# Side-chain swaps in a minibinder against METTL6

The target is METTL6, a tRNA N(3)-cytidine methyltransferase from jawed vertebrates. Its site spans helices, strands and loops, mixing many lysines and arginines with nonpolar side chains. The binder is a 91-residue miniprotein that meets it with two helices.

Target sequence: MASFQRKGLQARILSTEEEEKLKRDQALVSAFKQQKLEKEAQKNWDLFYKRNSTNFFKDRHWTTREFEELRSCREYEGQKLTLLEAGCGVGNCLFPLLEEDLNLFAYACDFSPRAVDYVKQHPLYNAERCKVFQCDLTRDDLLDHVPPESVDAVTLIFVLSAVHPEKMRLVLLNVYKVLKPGRSVLFRDYGLNDHAMLRFKAGSKLGENFYVRQDGTRSYFFTDEFLAQLFVDAGYEEVVNEYVFRETVNKKEGLCVPRVFLQSKFRKPPKDPAPTSDSASL

Starting binder: GDDDDDDDEAFAKWWRKFMEDNFEPAFDMSFDDEIIDMEEDNGGKKASPETIEKEYKRFRKRFEENFDYNLEQFEKDAKDKKKKKKKKKKK

Co-folded model of the target and the binder:
Amino acid sequence: MASFQRKGLQARILSTEEEEKLKRDQALVSAFKQQKLEKEAQKNWDLFYKRNSTNFFKDRHWTTREFEELRSCREYEGQKLTLLEAGCGVGNCLFPLLEEDLNLFAYACDFSPRAVDYVKQHPLYNAERCKVFQCDLTRDDLLDHVPPESVDAVTLIFVLSAVHPEKMRLVLLNVYKVLKPGRSVLFRDYGLNDHAMLRFKAGSKLGENFYVRQDGTRSYFFTDEFLAQLFVDAGYEEVVNEYVFRETVNKKEGLCVPRVFLQSKFRKPPKDPAPTSDSASL
Amino acid sequence: GDDDDDDDEAFAKWWRKFMEDNFEPAFDMSFDDEIIDMEEDNGGKKASPETIEKEYKRFRKRFEENFDYNLEQFEKDAKDKKKKKKKKKKK
């Protein structure tokens, strides 16, 4: 069955009431508090993983349906897919992929050393199939762990929204180095005017479309235009960049809850064709 | 020097209140995300009201436990930072 997700090229349109709510909540978290949150970002995520956190999120299996690049290639026996999962957490997306495709090799990284340790301890972790390592993609060099131009696909799924917007470009430049020419970054994250933006109380705003949660982790809500500009400035080409709309029911709010995500594919440009073997037989 | 201590105390007061005030909004967002992921994994089929209620009870309990844990760790870190600064002043 094909996906039933509603998709579109424009962000959700807010009601007048919703627009007024967002306008009233314009005061930003002070610069001092923002600086402390930035310095403690790794610590806050590390604490998130410390107790019972391996089971906080359910495993995620839908990525193979949504991204054709992640599906097994059944027509070419022995063909291997090399993946980088950026921001792997405790492996909730990683391990379903490894289990579903025996020809997959995955690099996986997270800046939380505790998350990386949990991945290494997972029953399905196998060094012949996966290499996990600690890496802050805004600061550390992926080339220390992953050969240049060696991966067939990179996933950035609910990861970039946790990075400060001024540092997001650094993540994309880092990933660019290890991605093969002609191959893509597969992206899914929060989109503009997601109902979650309306749930943040006054005093949670860090900047335009950027909020802090109760645990010190942060959430950015992307426009398609901002996301495209980030990738294009880092040297990628846009392939697909569209909003995904979902609805849930929340009994406390008594309403249909409209959720908005972006799901996108951005490609590292192919290199110029190598000279053919024309020198041999033209 | 002493201004750093006042700033740390002001941050701690603000943060404790912030965590408490924002518990429910954070829970609502996280629970919606959990249900959406589950429905995505099931081909987009909507979860039944019974499934939602069962997941709500389970997720609510876990979320409360994590919140209590995070608050305890925050209080511990604030005390540890205060002790380190007192040691430096005595030196």

All structures, and the effect of every swap, are computed rather than measured. Each trial modifies the current lead, initially the starting binder. Swaps are always in the binder, and target residues are identified as such.

## Trial 1: E39→P + G44→F

Neither E39, in helix 1, nor G44, in the following loop, touches the target consistently. The predicted outcome is a large loss of binding. The variant finds no reliable placement. Proline may break the helix, or the loop may need glycine's flexibility.

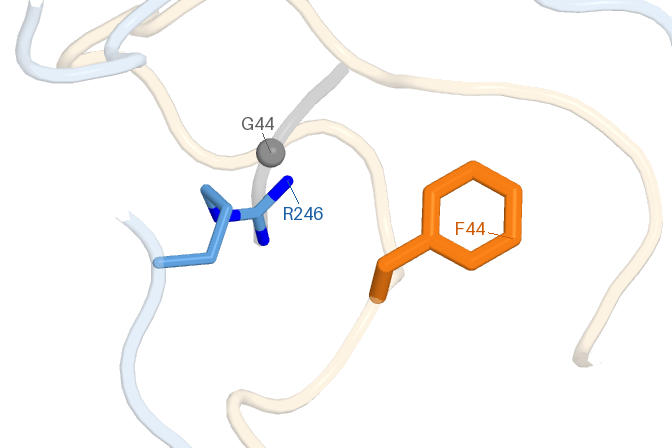
G44→F overlaid on the earlier pose near target R246, with the old side chain gray, the new one orange and target residues blue. In every panel, a dashed line is a polar contact in that particular model; only those that persist from model to model count as bonds in the text.

## Trial 2: N22→T + M29→L

In helix 1, N22 hydrogen-bonds to target S204, while M29 nestles among target Y190, A196, F200, R213 and F221. Relative to the current lead, the pair makes the predicted interaction weaker. The binder shifts, and neither replacement holds a contact. Branched leucine may fit poorly where flexible methionine fits, though the shorter threonine could also be responsible.

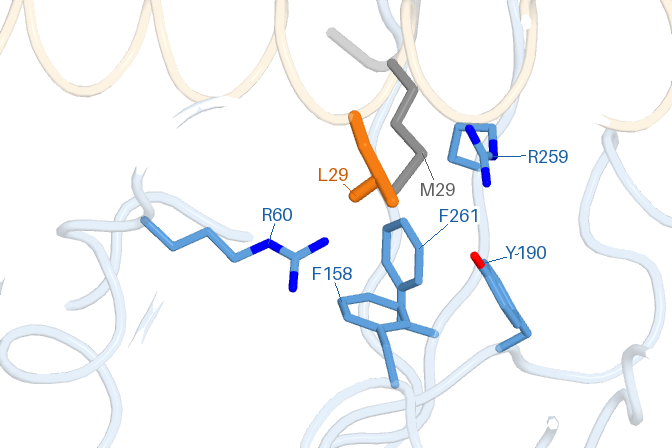
M29→L near target R60, F158, Y190, R259 and F261, with the old binder overlaid on the new pose.

## Trial 3: F18→L + D41→P

F18 lies against target S204, V212, R213 and Q214, and D41, late in helix 1, hydrogen-bonds to target H61 and W62. With these swaps, modelled binding appears diminished. L18 retains only target V212, and P41 grazes target R65. Lost aromatic coverage and proline's strain on the helix are both plausible causes.

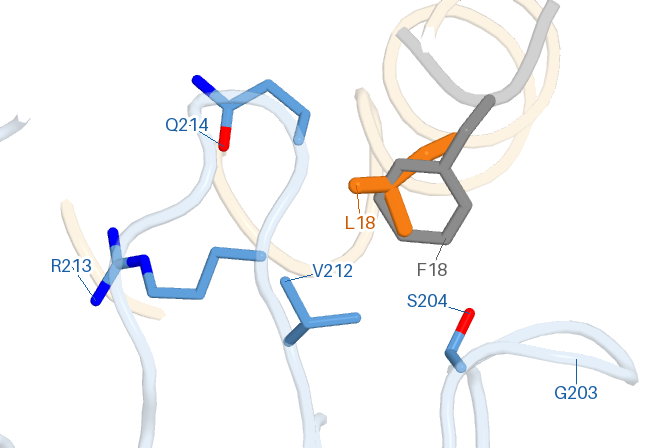
F18→L beside target G203, S204, V212, R213 and Q214.

## Trial 4: A26→W + D33→T

In helix 1, A26 rests on target Q214, while D33 hydrogen-bonds to target Y190 and forms a salt bridge with target R259. The computed result is a loss of binding. W26 spreads across target R213, Q214 and D215, and T33 has just a hydrogen bond to target R259. The added surface may not repay the missing charge pair.

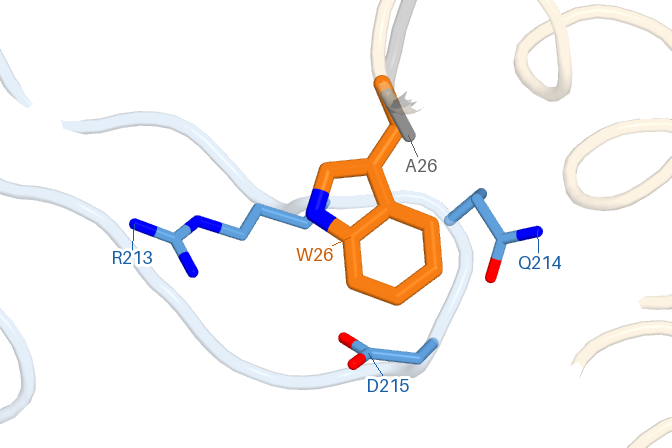
A26→W beside target R213, Q214 and D215.

## Trial 5: K46→Y + Y69→D

Loop residue K46 hydrogen-bonds to the backbone of target E247, and Y69, in helix 2, contacts target K50 and R51. The swaps leave the predicted interaction neither stronger nor weaker. Y46 lies against the target's N-terminus, T248 and V249, while D69 keeps only target R51. Gains and losses may cancel, or both positions may matter little.

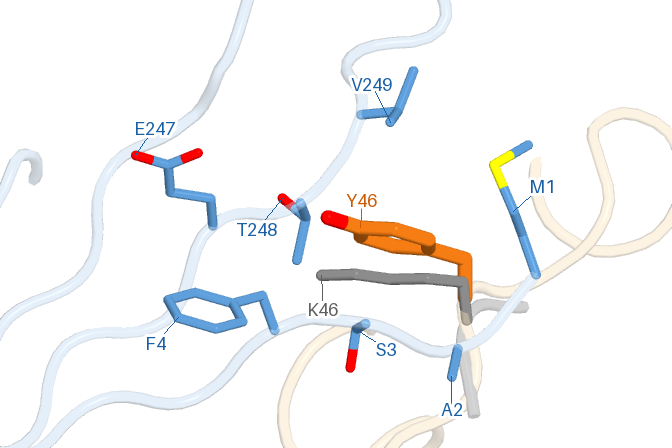
K46→Y with target M1 to F4 and E247 to V249.

## Trial 6: D7→W + E40→Y

D7, in the loop before helix 1, touches target F32. E40 leans on target W62 and forms salt bridges with target R65, R188 and R246. With the two aromatics present, modelled binding appears greatly diminished. W7 still touches target F32, and Y40 hydrogen-bonds to target Q5, E66 and R188. Leaving an arginine cluster without its acid is the likelier cause, although neither swap is tested alone.

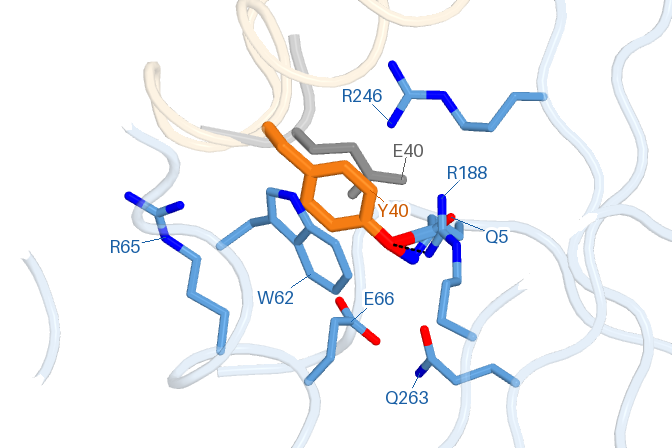
E40→Y among target Q5, W62, R65, E66, R188 and R246.

## Trial 7: M19→Q + A26→K

In helix 1, M19 brushes target Q214 and A26 rests on it. The predicted outcome is no real change in binding. Q19 stays marginal, and K26 forms a salt bridge with target E253, while binder E24 and D28 lose theirs with target K252. This looks like an even trade of charge pairs.

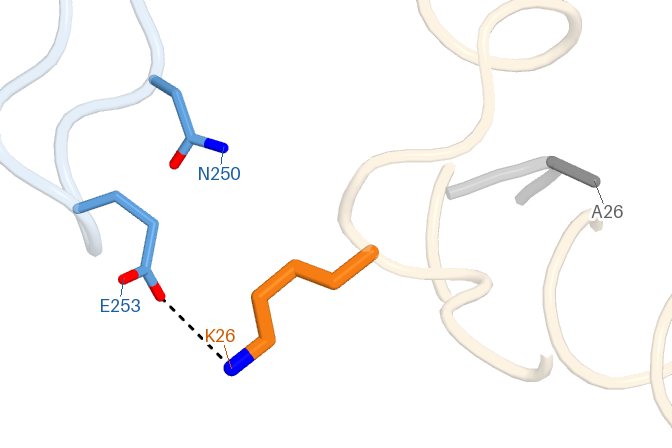
A26→K near target N250 and E253, with the old binder overlaid on the new pose.

## Trial 8: E40→D + D41→N

E40 engages target W62 and the arginine cluster, and D41 hydrogen-bonds to target H61 and W62. Relative to the current lead, the pair makes the computed interaction stronger, and both swaps are carried forward. D40 keeps target W62, R65 and R246 but loses R188, while N41 hydrogen-bonds to the backbone of target D59. The contacts do not readily explain the gain, though the shorter acid no longer sits close to the like charge of target E66.

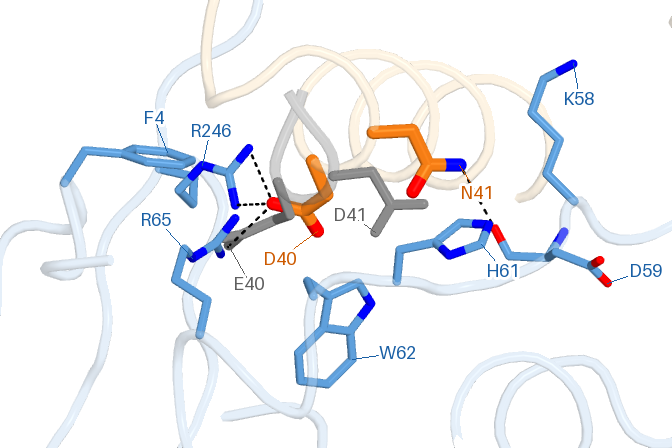
E40→D + D41→N with target K58, D59, H61, W62, R65 and R246.

## Trial 9: N66→T + Y69→M

In helix 2, N66 touches target R51 and hydrogen-bonds to target N52, while Y69 contacts target K50 and R51. With these swaps, predicted binding appears diminished. T66 keeps only target N52, and M69 only target R51. Since D69 also gave up target K50 without evident cost, suspicion falls on threonine, whose branching suits helices poorly.

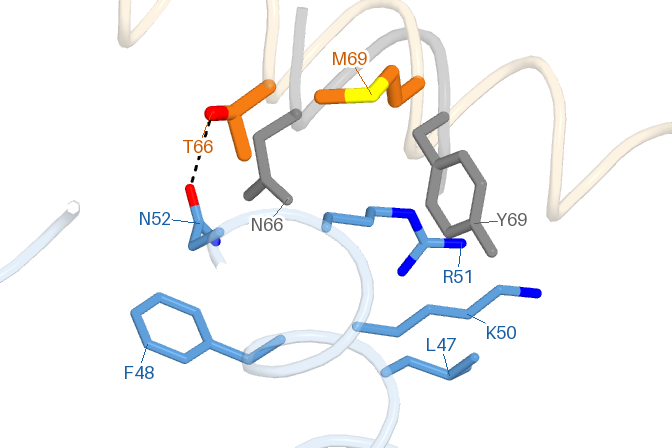
N66→T + Y69→M beside target L47, F48, K50, R51 and N52.

## Trial 10: A26→P + G43→D

A26 sits mid-helix against target Q214, and loop residue G43 skims target F4. The computed outcome is a large loss of binding. No dependable pose emerges. Proline probably distorts the main binding helix, although replacing the glycine could also upset the loop.

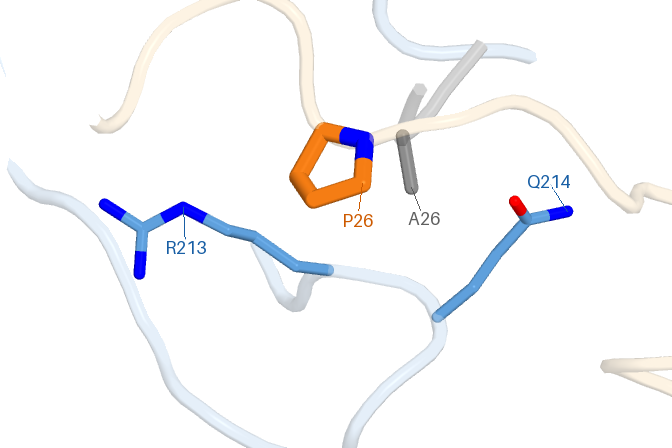
A26→P near target R213 and Q214.

## Trial 11: I36→V + D40→E

I36, in helix 1, fits against target R246, T248, R259 and F261, and D40 pairs with target R65 and R246. The swaps make the modelled interaction neither stronger nor weaker. V36 retains target R259 and F261, and E40 regains target R188. Either acid seems acceptable, which hints that N41 contributed to the earlier gain, though the valine confounds the comparison.

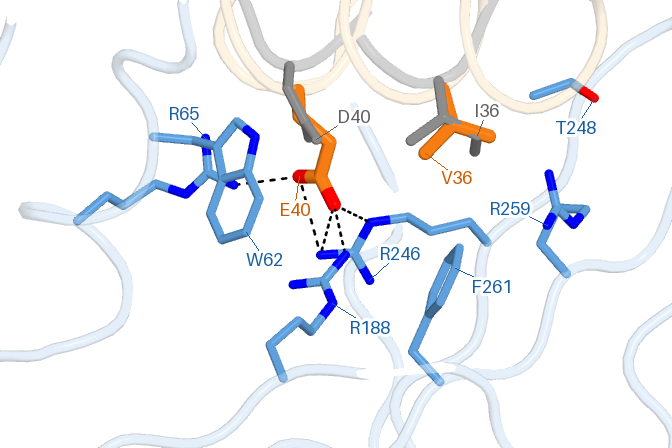
I36→V + D40→E with target W62, R65, R188, R246, T248, R259 and F261.

## Trial 12: E34→D + E65→Q

E34, in helix 1, forms a salt bridge with target K58, whereas E65, in helix 2, has no lasting partner. In their place, the new residues leave predicted binding apparently unaffected. D34 preserves the bridge, and Q65 makes a backbone hydrogen bond to target R51. Side-chain length seems unimportant at 34.

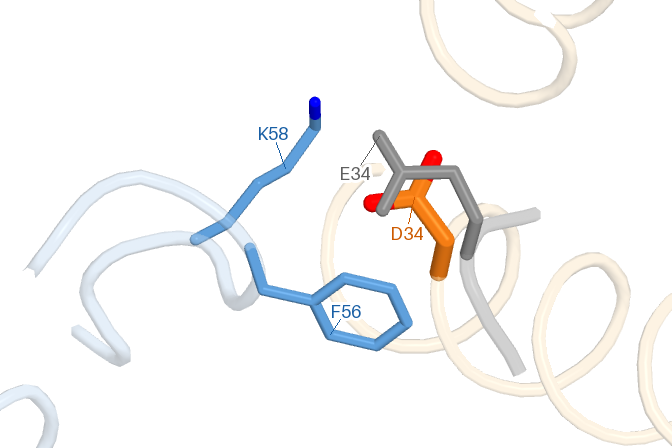
E34→D near target F56 and K58.

## Trial 13: D33→F + E39→W

D33 engages target Y190 and R259, and in the current lead E39 forms a salt bridge with target R246. The predicted result is a loss of binding. F33 settles against target R60, F158 and F261, and W39 against target E247 and T248. Both salt bridges vanish, as does the one from binder D40 to target R65. As in trial 4, added bulk seems a poor exchange for charge.

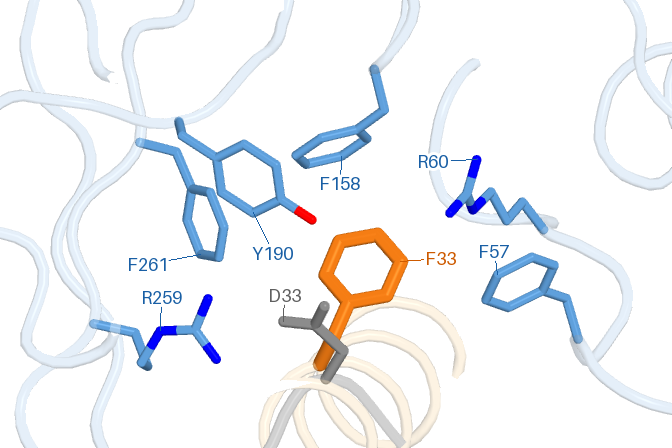
D33→F among target F57, R60, F158, Y190, R259 and F261.

## Trial 14: D32→E + K81→E

D32, in helix 1, pairs with target R199, and K81, in helix 2, only grazes target E40. Compared with the current lead, the computed interaction is about as strong. E32 additionally reaches target T248, N250 and R259, while E81 has no stable contact. Binder D40 loses its bridge to target R65, perhaps offsetting the additions.

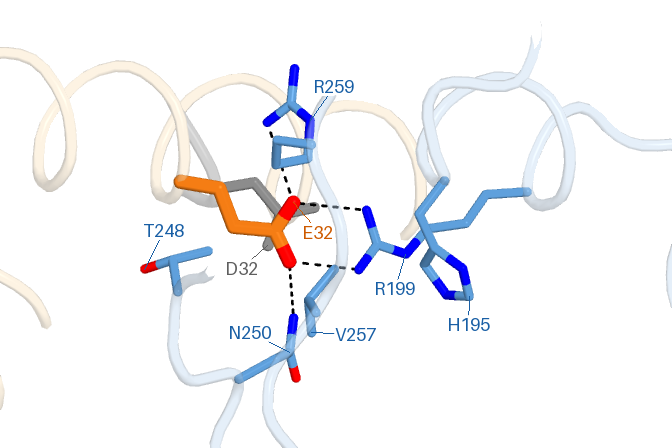
D32→E with target H195, R199, T248, N250, V257 and R259.

## Trial 15: F23→I + Y69→R

F23, in helix 1, makes glancing contact with target Q214, and Y69 contacts target K50 and R51. With these swaps, modelled binding appears unaffected. I23 has no consistent partner, while R69 lies along target R51 and hydrogen-bonds to its backbone. Tolerance of either charge suggests that position 69 is peripheral.

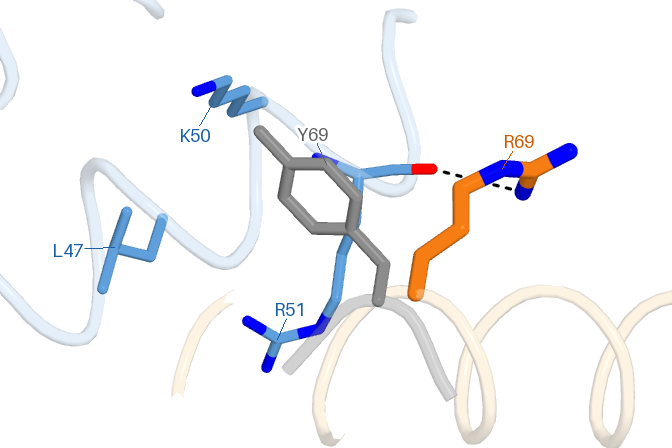
Y69→R beside target L47, K50 and R51.

## Trial 16: W15→M + Y56→R

W15, in helix 1, covers target L37, V212 and Q214 to G216, while Y56, in helix 2, makes no sustained contact. The predicted outcome is a gain in binding, and both swaps are kept. M15 only brushes that patch, R56 lightly meets target N250 and K251, and binder F11 now reaches target L37. A smaller residue at 15 may let the helix settle, but the contacts give no clear explanation.

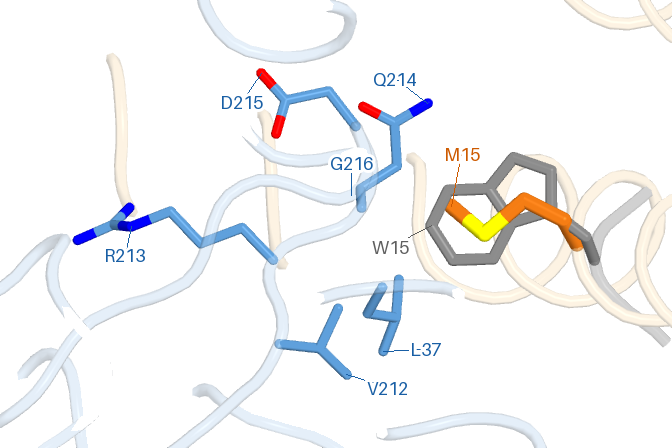
W15→M with target L37 and V212 to G216.

## The resulting design

The best design overall carries W15→M + E40→D + D41→N + Y56→R. It is predicted to bind better than the starting binder, with a confidently modelled interface.

Final binder: GDDDDDDDEAFAKWMRKFMEDNFEPAFDMSFDDEIIDMEDNNGGKKASPETIEKERKRFRKRFEENFDYNLEQFEKDAKDKKKKKKKKKKK

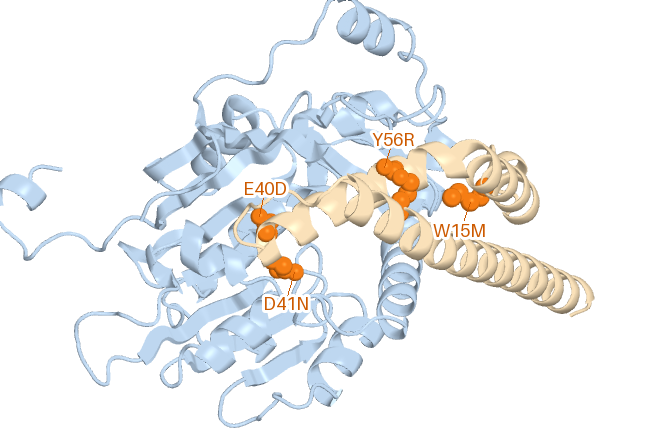
The final complex, with the target pale blue, the binder pale orange and side chains changed from the start as orange spheres.

## What this target wants

The predictions favor a continuous first helix that presents acids to the target's basic residues. The best-supported are aspartate at 33, facing target Y190 and R259, and either acid at 40, facing target R65 and R246. Positions 32 and 34, opposite target R199 and K58, also accept either acid.

Nonpolar contacts complete that face. The predictions favor keeping phenylalanine at 18, against target V212 to Q214, and methionine at 29, against target A196 and F200, while isoleucine or valine serves at 36, against target F261. Binder F11 and W14 contact the target from V29 to L37 but are untested. Positions 19, 23, 69 and 81 appear permissive.

Variants that put proline in helix 1, replace the loop glycines at 43 or 44, or remove the acid at 33 or 40 all fare worse in the predictions. Because every swap comes paired, these attributions remain inferences. Extra contacts alone are a poor guide, since both predicted gains come with a smaller side chain at the interface.